The binder covers a largely helical surface near the C-terminus of the Elongin-A sequence studied here, where exposed hydrophobic side chains lie among charged ones and a short loop joins two helices. It is an antibody Fv, and residues are numbered sequentially along each chain shown.

Target sequence: MMRRDQIRAHKRPTPTLVDLCVQKVIHNVRYLGNVGSFDQHMLEQILPHCTADQLMHVEKSTKGRDLSPVTDKLWKKFFEKQFGTNSTDEVIKRMKEKRVSFRWMQLFESLMGK

Starting design: VH: EVKLVESEGGLVQPGSSMKFSCTASGFTFSGYFMAWVRQVPGKGLEWVANIFPDGSRTDYLDSLKSRFIISRDNAKNILYLQMSSLKSEDTATYYCARNFIFEGLGYWGQGTTLTVSS VL: DIVMTQSQKFMSTSVGDRVSVTCKASQNVDRFFAWYQQKPGQSPKALIYSASFRYSGVPDRFTGSGSGTDFTLTINNVQSEDLAYFCQQHYGRKLTFGGGTKLEIK

Computed backbone of the complex, before any changes:
Amino acid sequence: MMRRDQIRAHKRPTPTLVDLCVQKVIHNVRYLGNVGSFDQHMLEQILPHCTADQLMHVEKSTKGRDLSPVTDKLWKKFFEKQFGTNSTDEVIKRMKEKRVSFRWMQLFESLMGK
Amino acid sequence: EVKLVESEGGLVQPGSSMKFSCTASGFTFSGYFMAWVRQVPGKGLEWVANIFPDGSRTDYLDSLKSRFIISRDNAKNILYLQMSSLKSEDTATYYCARNFIFEGLGYWGQGTTLTVSS
Amino acid sequence: DIVMTQSQKFMSTSVGDRVSVTCKASQNVDRFFAWYQQKPGQSPKALIYSASFRYSGVPDRFTGSGSGTDFTLTINNVQSEDLAYFCQQHYGRKLTFGGGTKLEIK
């Protein structure tokens, strides 16, 4: 026998088919490879769940598409987590001073190997 | 003004241990990678070791990994190189250098000489 | 490991000349590449970073070029000092150097 409160819980939005598919992919993110066919919205939902190693594998497996519009901010977060806020701020400052531009994936990769 | 000053060098016997220090000033030491590079007289430069800004990670020339330890004290702005089981092949001038990812080794100390001889 | 090769160990030149020092990487190092100068009896001095950018205070007669595997340091108006030039990659965690190129100035 459901109470009135339990009936109101059933009014909560039901996940769309897209939401359920995205959750399935997130659960299996360790198997991701080439994501060139994914739309940007799906990438924005899925890729934040990758570890740095998993995201690097996705980047290297995806041919013919620049993922940096979605991933560059994720790589900056990985860099900051690994090397701290002070180092991250110094990199930004030094890139501006030296008039060089690197993607955060390149910077992260140069320090972590591969 | 960035300054890196290595501790005094020395003459030691094979099998001995030695520790170099490098005192840093003129920059935020804890924000930079640091490296040791060595040079046998009349020879090229050989990278010895690298250490992350927070000291959490180190990398070594493979042949030195078992005998050399790089470390840092960010409170005192000092970089160290602990060398053990020294061999005559380790005879060289050792340089302390400030490392930053896309800049490489932008600043170098004046070097300190280790001589390993019986 | 990434091997850096400077095929010319020794080069003869004269004051005022233009000379090119070359360096080849065994694999792609992108622009994570630097040049250093060393005078006899002195520590190395940084010249070029990111393959083509001069460090502060480095005269514009030094020009770095290349990316990936093939790099060149061009020196215009060579000065009257014996100098050695070393290339270095820092793409990975290990920081390997080339064997060096020594200019003999007449």
């Amino acid at each position: 026998m459901m109470r009135r409160d339990q009936i109101r819980a059933h009014k909560r939005p039901t996940p769309t088919l897209v939401d359920l598919c995205v959750q399935k992919v997130i659960h299996n993110v360790r198997y991701l490879g080439n994501v060139g066919s994914f739309d940007q919205h799906m990438l924005e939902q899925i890729l934040p769940h990758c570890t740095a190693d998993q995201l690097m594998h996705v980047e290297k497996s995806t041919k013919g598409r620049d993922l940096s519009p979605v991933t560059d901010k994720l790589w900056k977060k990985f860099f900051e987590k690994q090397f701290g806020t002070n180092s991250t701020d110094e990199v930004i400052k030094r890139m501006k001073e030296k008039r060089v531009s690197f993607r955060w994936m390149q910077l992260f990769e140069s320090l972590m190997g591969k | 003004e960035v300054k890196l000053v290595e501790s005094e060098g020395g003459l030691v016997q094979p099998g001995s241990s030695m520790k170099f220090s490098c005192t840093a000033s003129g920059f935020t030491f804890s924000g930079y990678f640091m490296a040791w590079v060595r040079q046998v007289p009349g020879k090229g430069l050989e990278w010895v070791a690298n250490i992350f800004p927070d000291g959490s990670r180190t990398d070594y020339l493979d042949s030195l990994k078992s005998r050399f330890i790089i470390s840092r004290d960010n409170a005192k702005n000092i970089l160290y190189l602990q060398m053990s089981s020294l061999k005559s092949e380790d005879t060289a001038t050792y340089y302390c250098a400030r490392n930053f990812i896309f800049e490489g080794l932008g600043y170098w100390g004046q070097g300190t000489t280790l001589t390993v001889s019986s | 490991d990434i091997v850096m090769t400077q095929s010319q160990k020794f080069m003869s030149t004269s004051v005022g000349d233009r000379v090119s020092v070359t360096c080849k990487a065994s694999q792609n190092v992108d622009r994570f590449f630097a040049w250093y100068q060393q005078k006899p009896g002195q520590s190395p001095k940084a010249l070029i970073y990111s393959a083509s950018f001069r460090y502060s205070g480095v005269p514009d007669r030094f020009t770095g070029s290349g990316s990936g595997t093939d790099f060149t340091l061009t020196i215009n108006n060579v000065q009257s000092e014996d100098l050695a030039y070393f290339c270095q990659q820092h793409y990975g965690r290990k920081l390997t150097f080339g064997g060096g190129t020594k200019l003999e100035i007449k």

At the outset, the heavy chain reaches target F83, L111 and the helix bearing R94 and K98, while the light chain covers much of the stretch from target V100 to M112. All structures are predictions, and each effect on binding comes from a computed assessment of the interface rather than from experiment. Every round mutates the baseline, the best design so far.

## Round 1: light-chain 50

Changing S to N at light-chain position 50 scores below the baseline. The serine in CDR-L2 lies against target F102, and the variant cannot be placed reliably. The larger amide may crowd that ring.

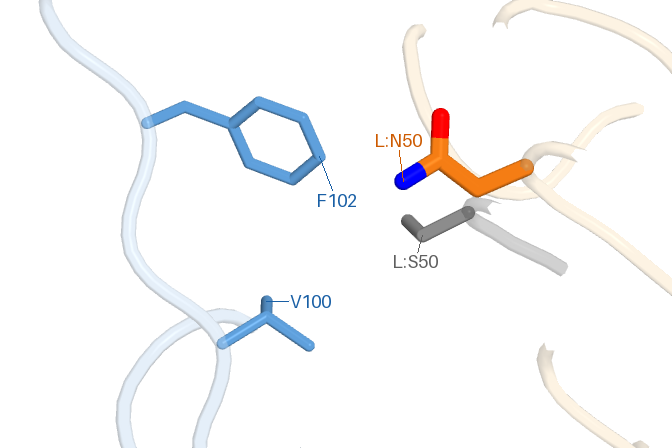
S to N at light-chain position 50 near target V100 and F102, with the old side chain gray, the new one orange and target residues blue. The close-ups each come from a single predicted structure, whose polar contacts are dashed; the discussion ignores those that don't recur across predictions.

## Round 2: heavy-chain 52, light-chain 50

F to Y at heavy-chain position 52, with S to M at light-chain position 50, scores far below the baseline. The original residues contact target F83 and F102, respectively, and the variant's pose is uncertain. A second enlargement at position 50 fits the idea of limited room, but the added hydroxyl beside target F83 could also be responsible.

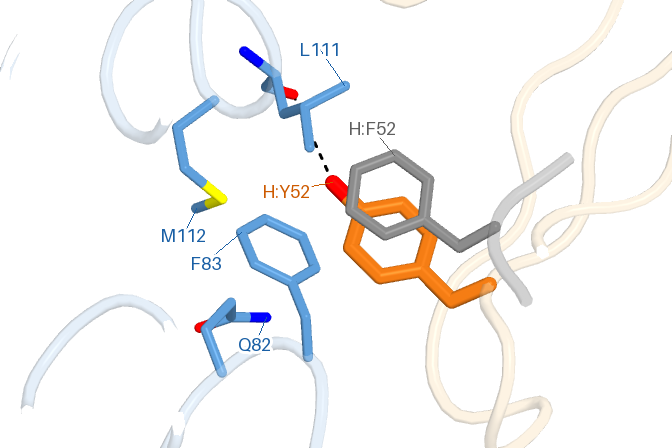
F to Y at heavy-chain position 52, with target Q82, F83, L111 and M112.

## Round 3: heavy-chain 31, light-chain 31

G to D at heavy-chain position 31 and R to K at light-chain position 31 leave the design about level with the baseline. The aspartate adds contact with target E90, although their charges repel. The lysine keeps the arginine's contact with target F102 but loses its hydrogen bond to the backbone of target S101, which therefore seems dispensable.

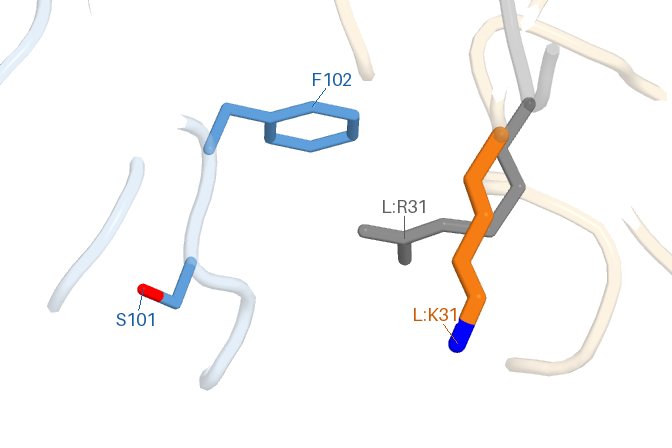
R to K at light-chain position 31, with target S101 and F102.

## Round 4: light-chain 32 and 49

With F to V at light-chain position 32 and Y to Q at light-chain position 49, the design falls far below the baseline. The phenylalanine spans target F102, Q106, L107 and S110, while the framework tyrosine lies along target K98 and hydrogen-bonds to its backbone. No dependable pose emerges, plausibly because smaller side chains cannot cover the same surface.

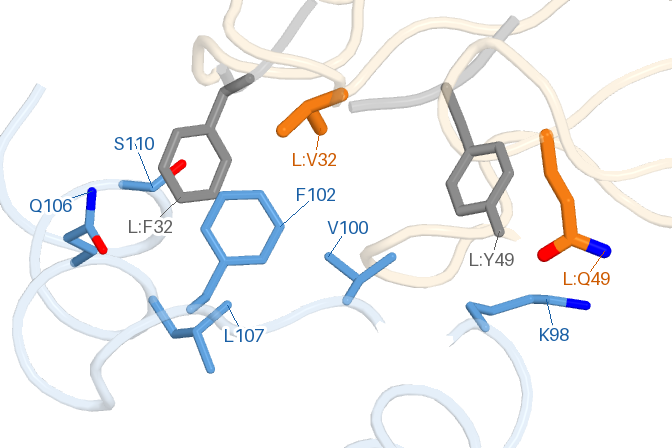
F to V at light-chain position 32 and Y to Q at 49, with target K98, F102, Q106 and L107.

## Round 5: heavy-chain 31, light-chain 92

G to E at heavy-chain position 31, paired with G to R at light-chain position 92, roughly matches the baseline. In CDR-L3, where glycine only grazes the target, arginine forms a salt bridge with target E109 and contacts G113. The glutamate meets the like-charged target E90, so a gain and a penalty may cancel.

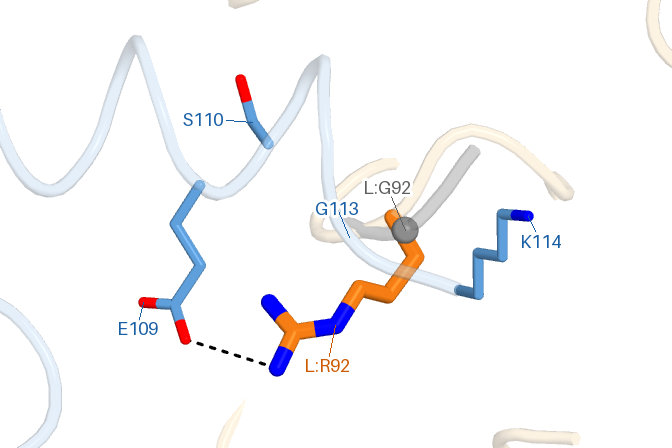
G to R at light-chain position 92, with target E109, S110, G113 and K114.

## Round 6: heavy-chain 33 and 100

Mutating F to W at heavy-chain position 33 and F to Y at heavy-chain position 100 scores on a par with the baseline. Tryptophan preserves the contact with target L111. Tyrosine retains target R94 but gives up E90 and V91, while heavy-chain E103 gains a salt bridge with target K98. The larger rings appear to fit without net benefit.

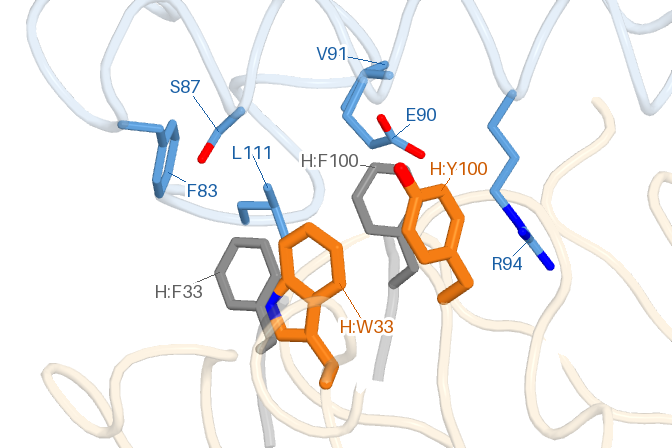
F to W at heavy-chain position 33 and F to Y at 100, with target V91, R94 and L111.

## Round 7: heavy-chain 31 and 100

G to D at heavy-chain position 31 and F to T at heavy-chain position 100 score far below the baseline. The model cannot settle on a pose. Because the aspartate is tolerated in round 3, suspicion falls on the short, branched threonine, which may poorly suit the CDR-H3 site facing target E90, V91 and R94.

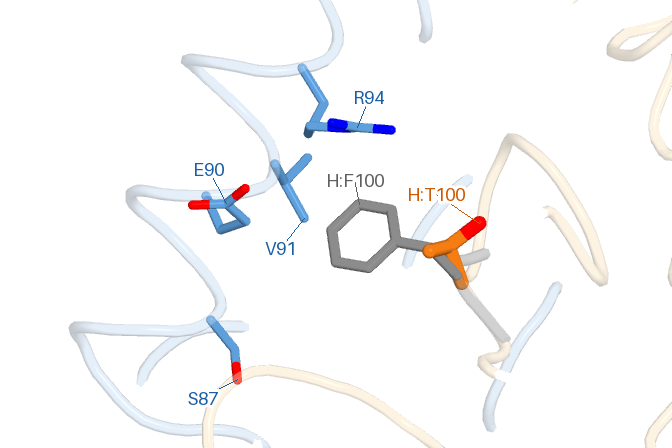
F to T at heavy-chain position 100, laid onto the earlier design's pose, with target E90, V91 and R94.

## Round 8: heavy-chain 33 and 100

F to I at heavy-chain position 33, together with F to Q at heavy-chain position 100, scores above the baseline. Isoleucine keeps the contact with target L111, whereas glutamine only brushes target R94, so a ring is not required at position 100. Heavy-chain S30 and the G31 backbone gain hydrogen bonds to target N86 and S87, and heavy-chain R57 reaches target M112. Some contacts lapse, including the hydrogen bond from light-chain D30 to target Q106. The pair may let the heavy chain seat differently, and both mutations are carried forward.

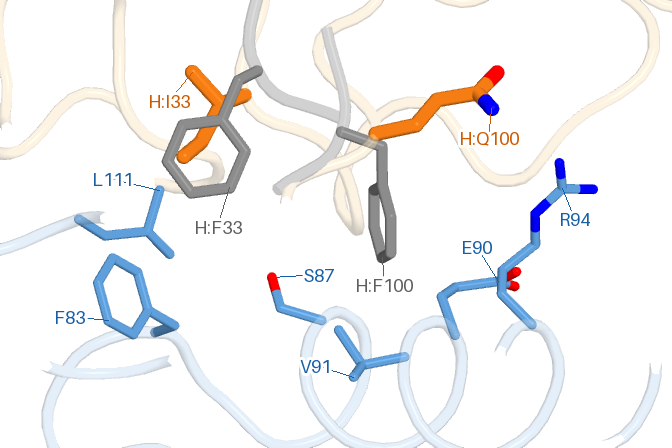
F to I at heavy-chain position 33 and F to Q at 100, with target S87, R94 and L111.

## Round 9: light-chain 32

On its own, F to Y at light-chain position 32 drops the design far below the baseline. The phenylalanine sits against target F102, Q106 and S110, and with tyrosine the pose becomes unreliable. The only addition is a hydroxyl, suggesting a close-fitting site with little room for a polar tip.

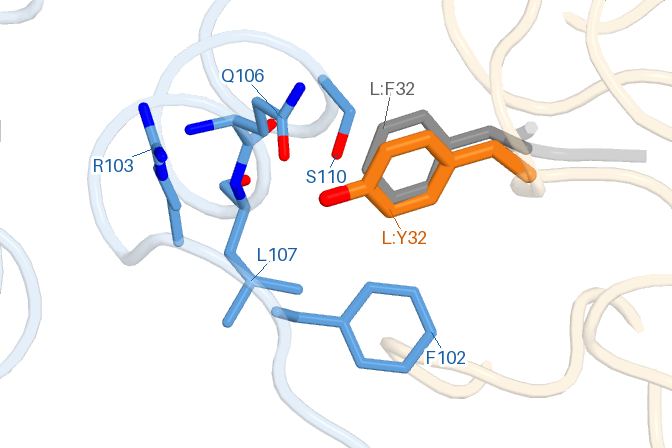
F to Y at light-chain position 32, with target F102, Q106, L107 and S110.

## Round 10: heavy-chain 33 and 98

I to F at heavy-chain position 33 and R to F at heavy-chain position 98 score below the baseline. The restored ring at 33 touches target F83 as well as L111. At 98, a positive charge near target R94 gives way to a ring with no lasting target contact. These changes look favorable, so the contacts do not explain the result.

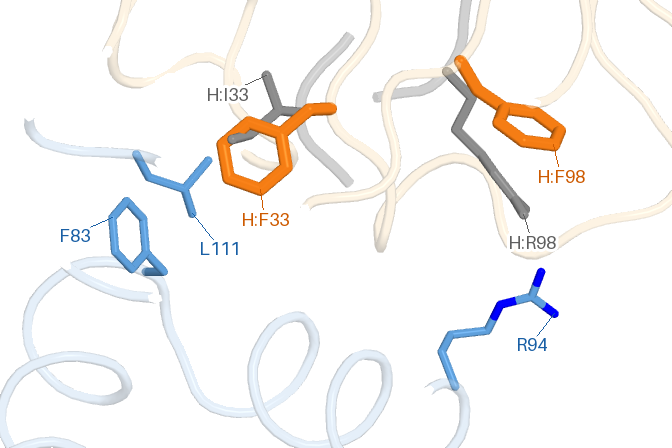
I to F at heavy-chain position 33 and R to F at 98, with target F83, R94 and L111.

## Round 11: heavy-chain 32 and 34

Y to N at heavy-chain position 32, with M to G at heavy-chain position 34, lifts the design above the baseline. The tyrosine's hydrogen bond to target E90 is lost, as are those to target N86 and S87, and neither residue at 34 holds a target contact. Heavy-chain R57 gains a hydrogen bond to the target L111 backbone, and heavy-chain I101 meets target V91. The benefit may be indirect, through a reshaped CDR-H1. Both mutations join the baseline.

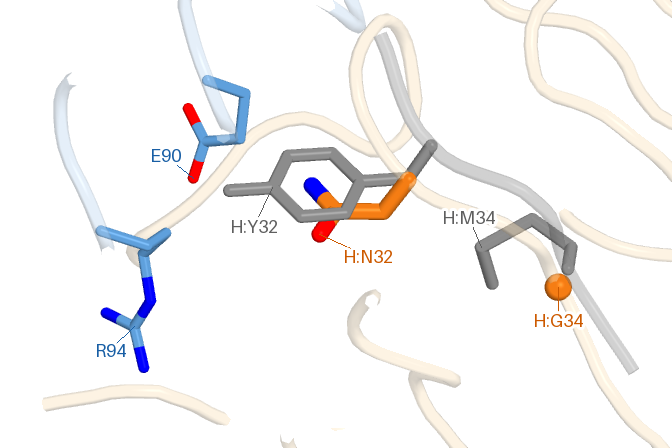
Y to N at heavy-chain position 32 and M to G at 34, with target E90 and R94.

## Round 12: heavy-chain 53, light-chain 32

Combining P to V at heavy-chain position 53 with F to Y at light-chain position 32 scores far below the baseline. Valine, like proline, scarcely reaches the target. The tyrosine hydrogen-bonds to the target Q106 backbone but loses the phenylalanine's packing against target F102 and L107. Given round 9, this loss of hydrophobic contact is the likelier cause.

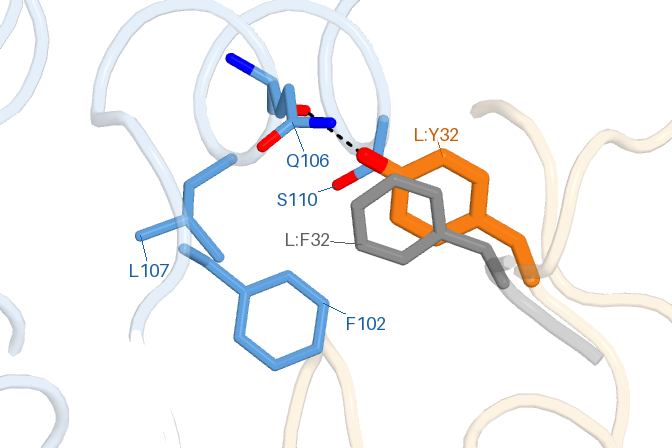
F to Y at light-chain position 32, with target F102, Q106, L107 and S110.

## Round 13: heavy-chain 53, light-chain 92

A design with P to A at heavy-chain position 53 and G to S at light-chain position 92 lands far below the baseline. Alanine remains marginal to target S87. Serine loses the glycine's backbone hydrogen bond with target S110 and offers only faint contact in return. Removing proline may also loosen CDR-H2, and the two effects cannot be separated.

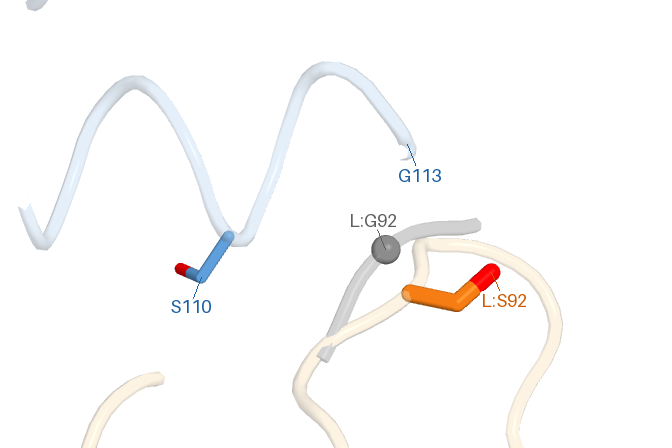
G to S at light-chain position 92, with target S110 and G113.

## Round 14: heavy-chain 103, light-chain 49

E to Q at heavy-chain position 103 and Y to R at light-chain position 49 score far below the baseline. The glutamate forms salt bridges with target R94 and K98, and the tyrosine rests against that same lysine. The pair removes a negative charge and adds a positive one at a basic patch, which may explain why no trustworthy pose is found.

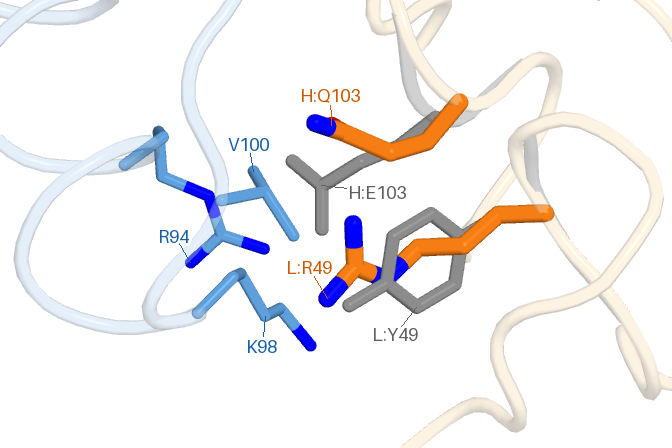
E to Q at heavy-chain position 103 and Y to R at light-chain position 49, laid onto the earlier design's pose, with target R94, K98 and V100.

## Round 15: heavy-chain 31 and 32

Little separates the baseline from a variant with G to K at heavy-chain position 31 and N to H at heavy-chain position 32. Lysine and histidine turn glancing contacts into closer ones with target N86 and E90, respectively. This edge of the interface seems tolerant, with extra contact bringing no evident reward.

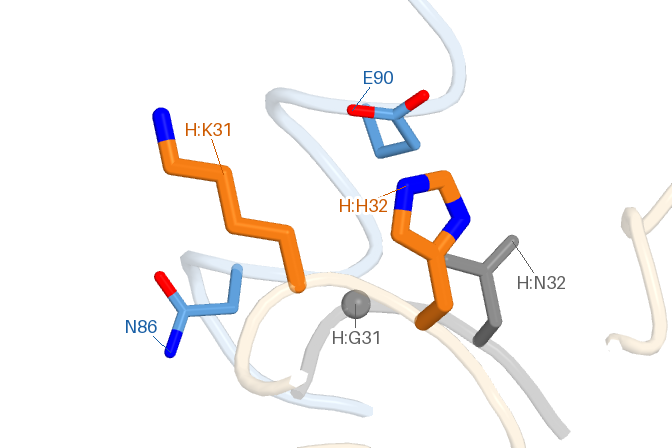
G to K at heavy-chain position 31 and N to H at 32, with target N86 and E90.

## Round 16: light-chain 49

Alone, Y to R at light-chain position 49 scores far below the baseline. The ring against target K98 is gone, and the pose is again indeterminate. Charge repulsion may contribute, although the variant with neutral glutamine also fares poorly, pointing to the ring itself. This mutation could suffice to explain round 14, leaving the effect of neutralizing heavy-chain E103 unresolved.

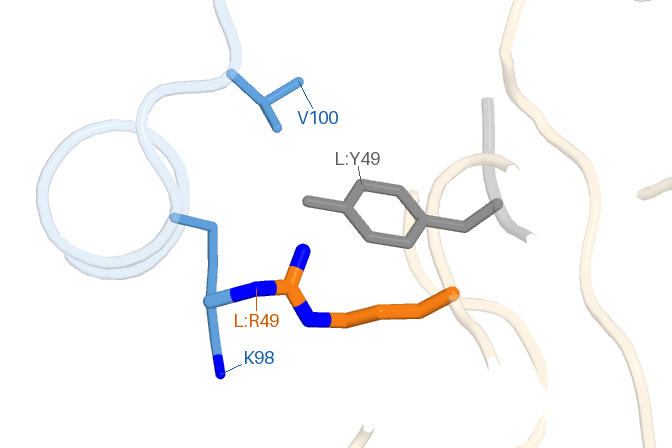
Y to R at light-chain position 49, with target K98 and V100.

## Round 17: light-chain 92

The single mutation G to K at light-chain position 92 scores above the baseline. In place of the glycine's backbone hydrogen bond with target S110, lysine makes a salt bridge with target E109 and contacts G113, despite lying near the like-charged target K60. The salt bridge probably contributes to the gain. Arginine makes it too in round 5, where the accompanying mutation or different baseline may mask a benefit. The lysine is retained.

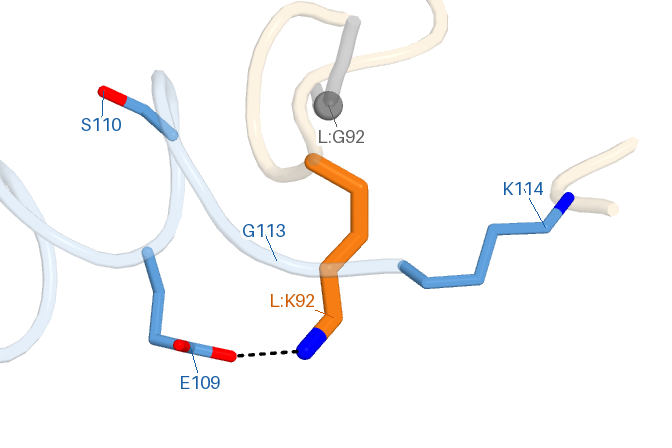
G to K at light-chain position 92, with target E109, S110, G113 and K114.

## Round 18: light-chain 30 and 53

D to Y at light-chain position 30 and F to H at light-chain position 53 together score above the baseline. Tyrosine lies against target Q106, which the aspartate no longer holds, and histidine preserves the contact with target V100. Heavy-chain I101 gains target F79 and L107, while heavy-chain I33 loses target F83 and L111. Broader burial may help, although neither mutation is tested alone. Both are kept.

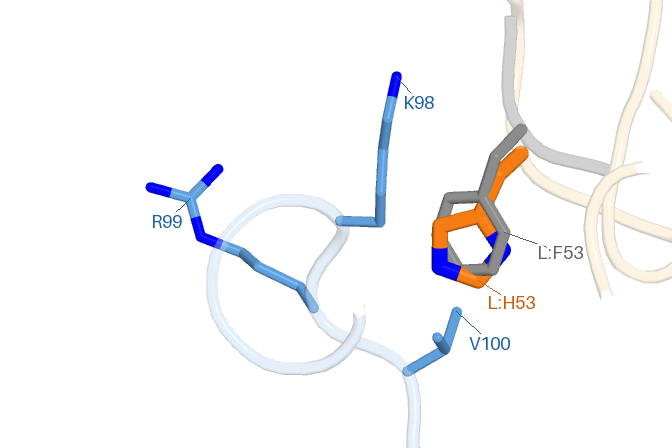
F to H at light-chain position 53, with target K98, R99 and V100.

## What the target favors

The design from round 18 is the best overall, scoring far above the start with a confidently predicted interface. It carries heavy-chain N32, I33, G34 and Q100, and light-chain Y30, H53 and K92.

Final design: VH: EVKLVESEGGLVQPGSSMKFSCTASGFTFSGNIGAWVRQVPGKGLEWVANIFPDGSRTDYLDSLKSRFIISRDNAKNILYLQMSSLKSEDTATYYCARNQIFEGLGYWGQGTTLTVSS VL: DIVMTQSQKFMSTSVGDRVSVTCKASQNVYRFFAWYQQKPGQSPKALIYSASHRYSGVPDRFTGSGSGTDFTLTINNVQSEDLAYFCQQHYKRKLTFGGGTKLEIK

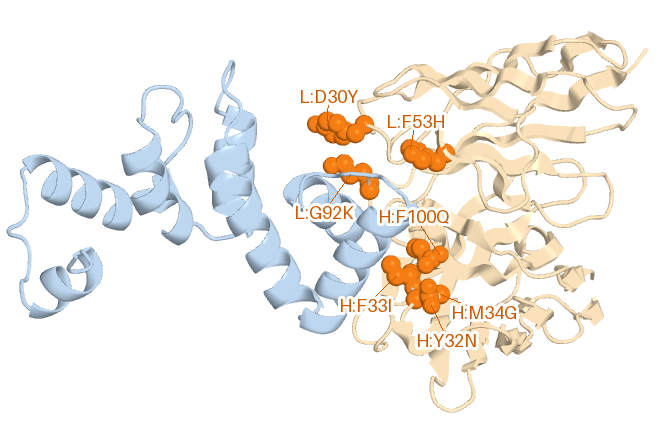
The whole final complex, with the target pale blue, the binder pale orange and side chains that differ from the start as orange spheres.

The predictions favor a hydrophobic center. Heavy-chain I101 and F102, never mutated here, cover target F79, V91, M95, F102 and L107 between them, and heavy-chain F52 meets target F83 and L111. The light chain fares best with phenylalanine at 32, tyrosine at 49 against target K98, and a small serine at 50. Around this center, the models favor complementary charges, with heavy-chain E103 facing target R94 and K98, and light-chain K92 facing target E109.

The clearest changes to avoid, each tested alone, are tyrosine at light-chain 32, arginine at light-chain 49 and asparagine at light-chain 50. Threonine at heavy-chain 100 and replacement of heavy-chain P53 are suspect on paired evidence only, whereas heavy-chain 31 appears to accept either charge.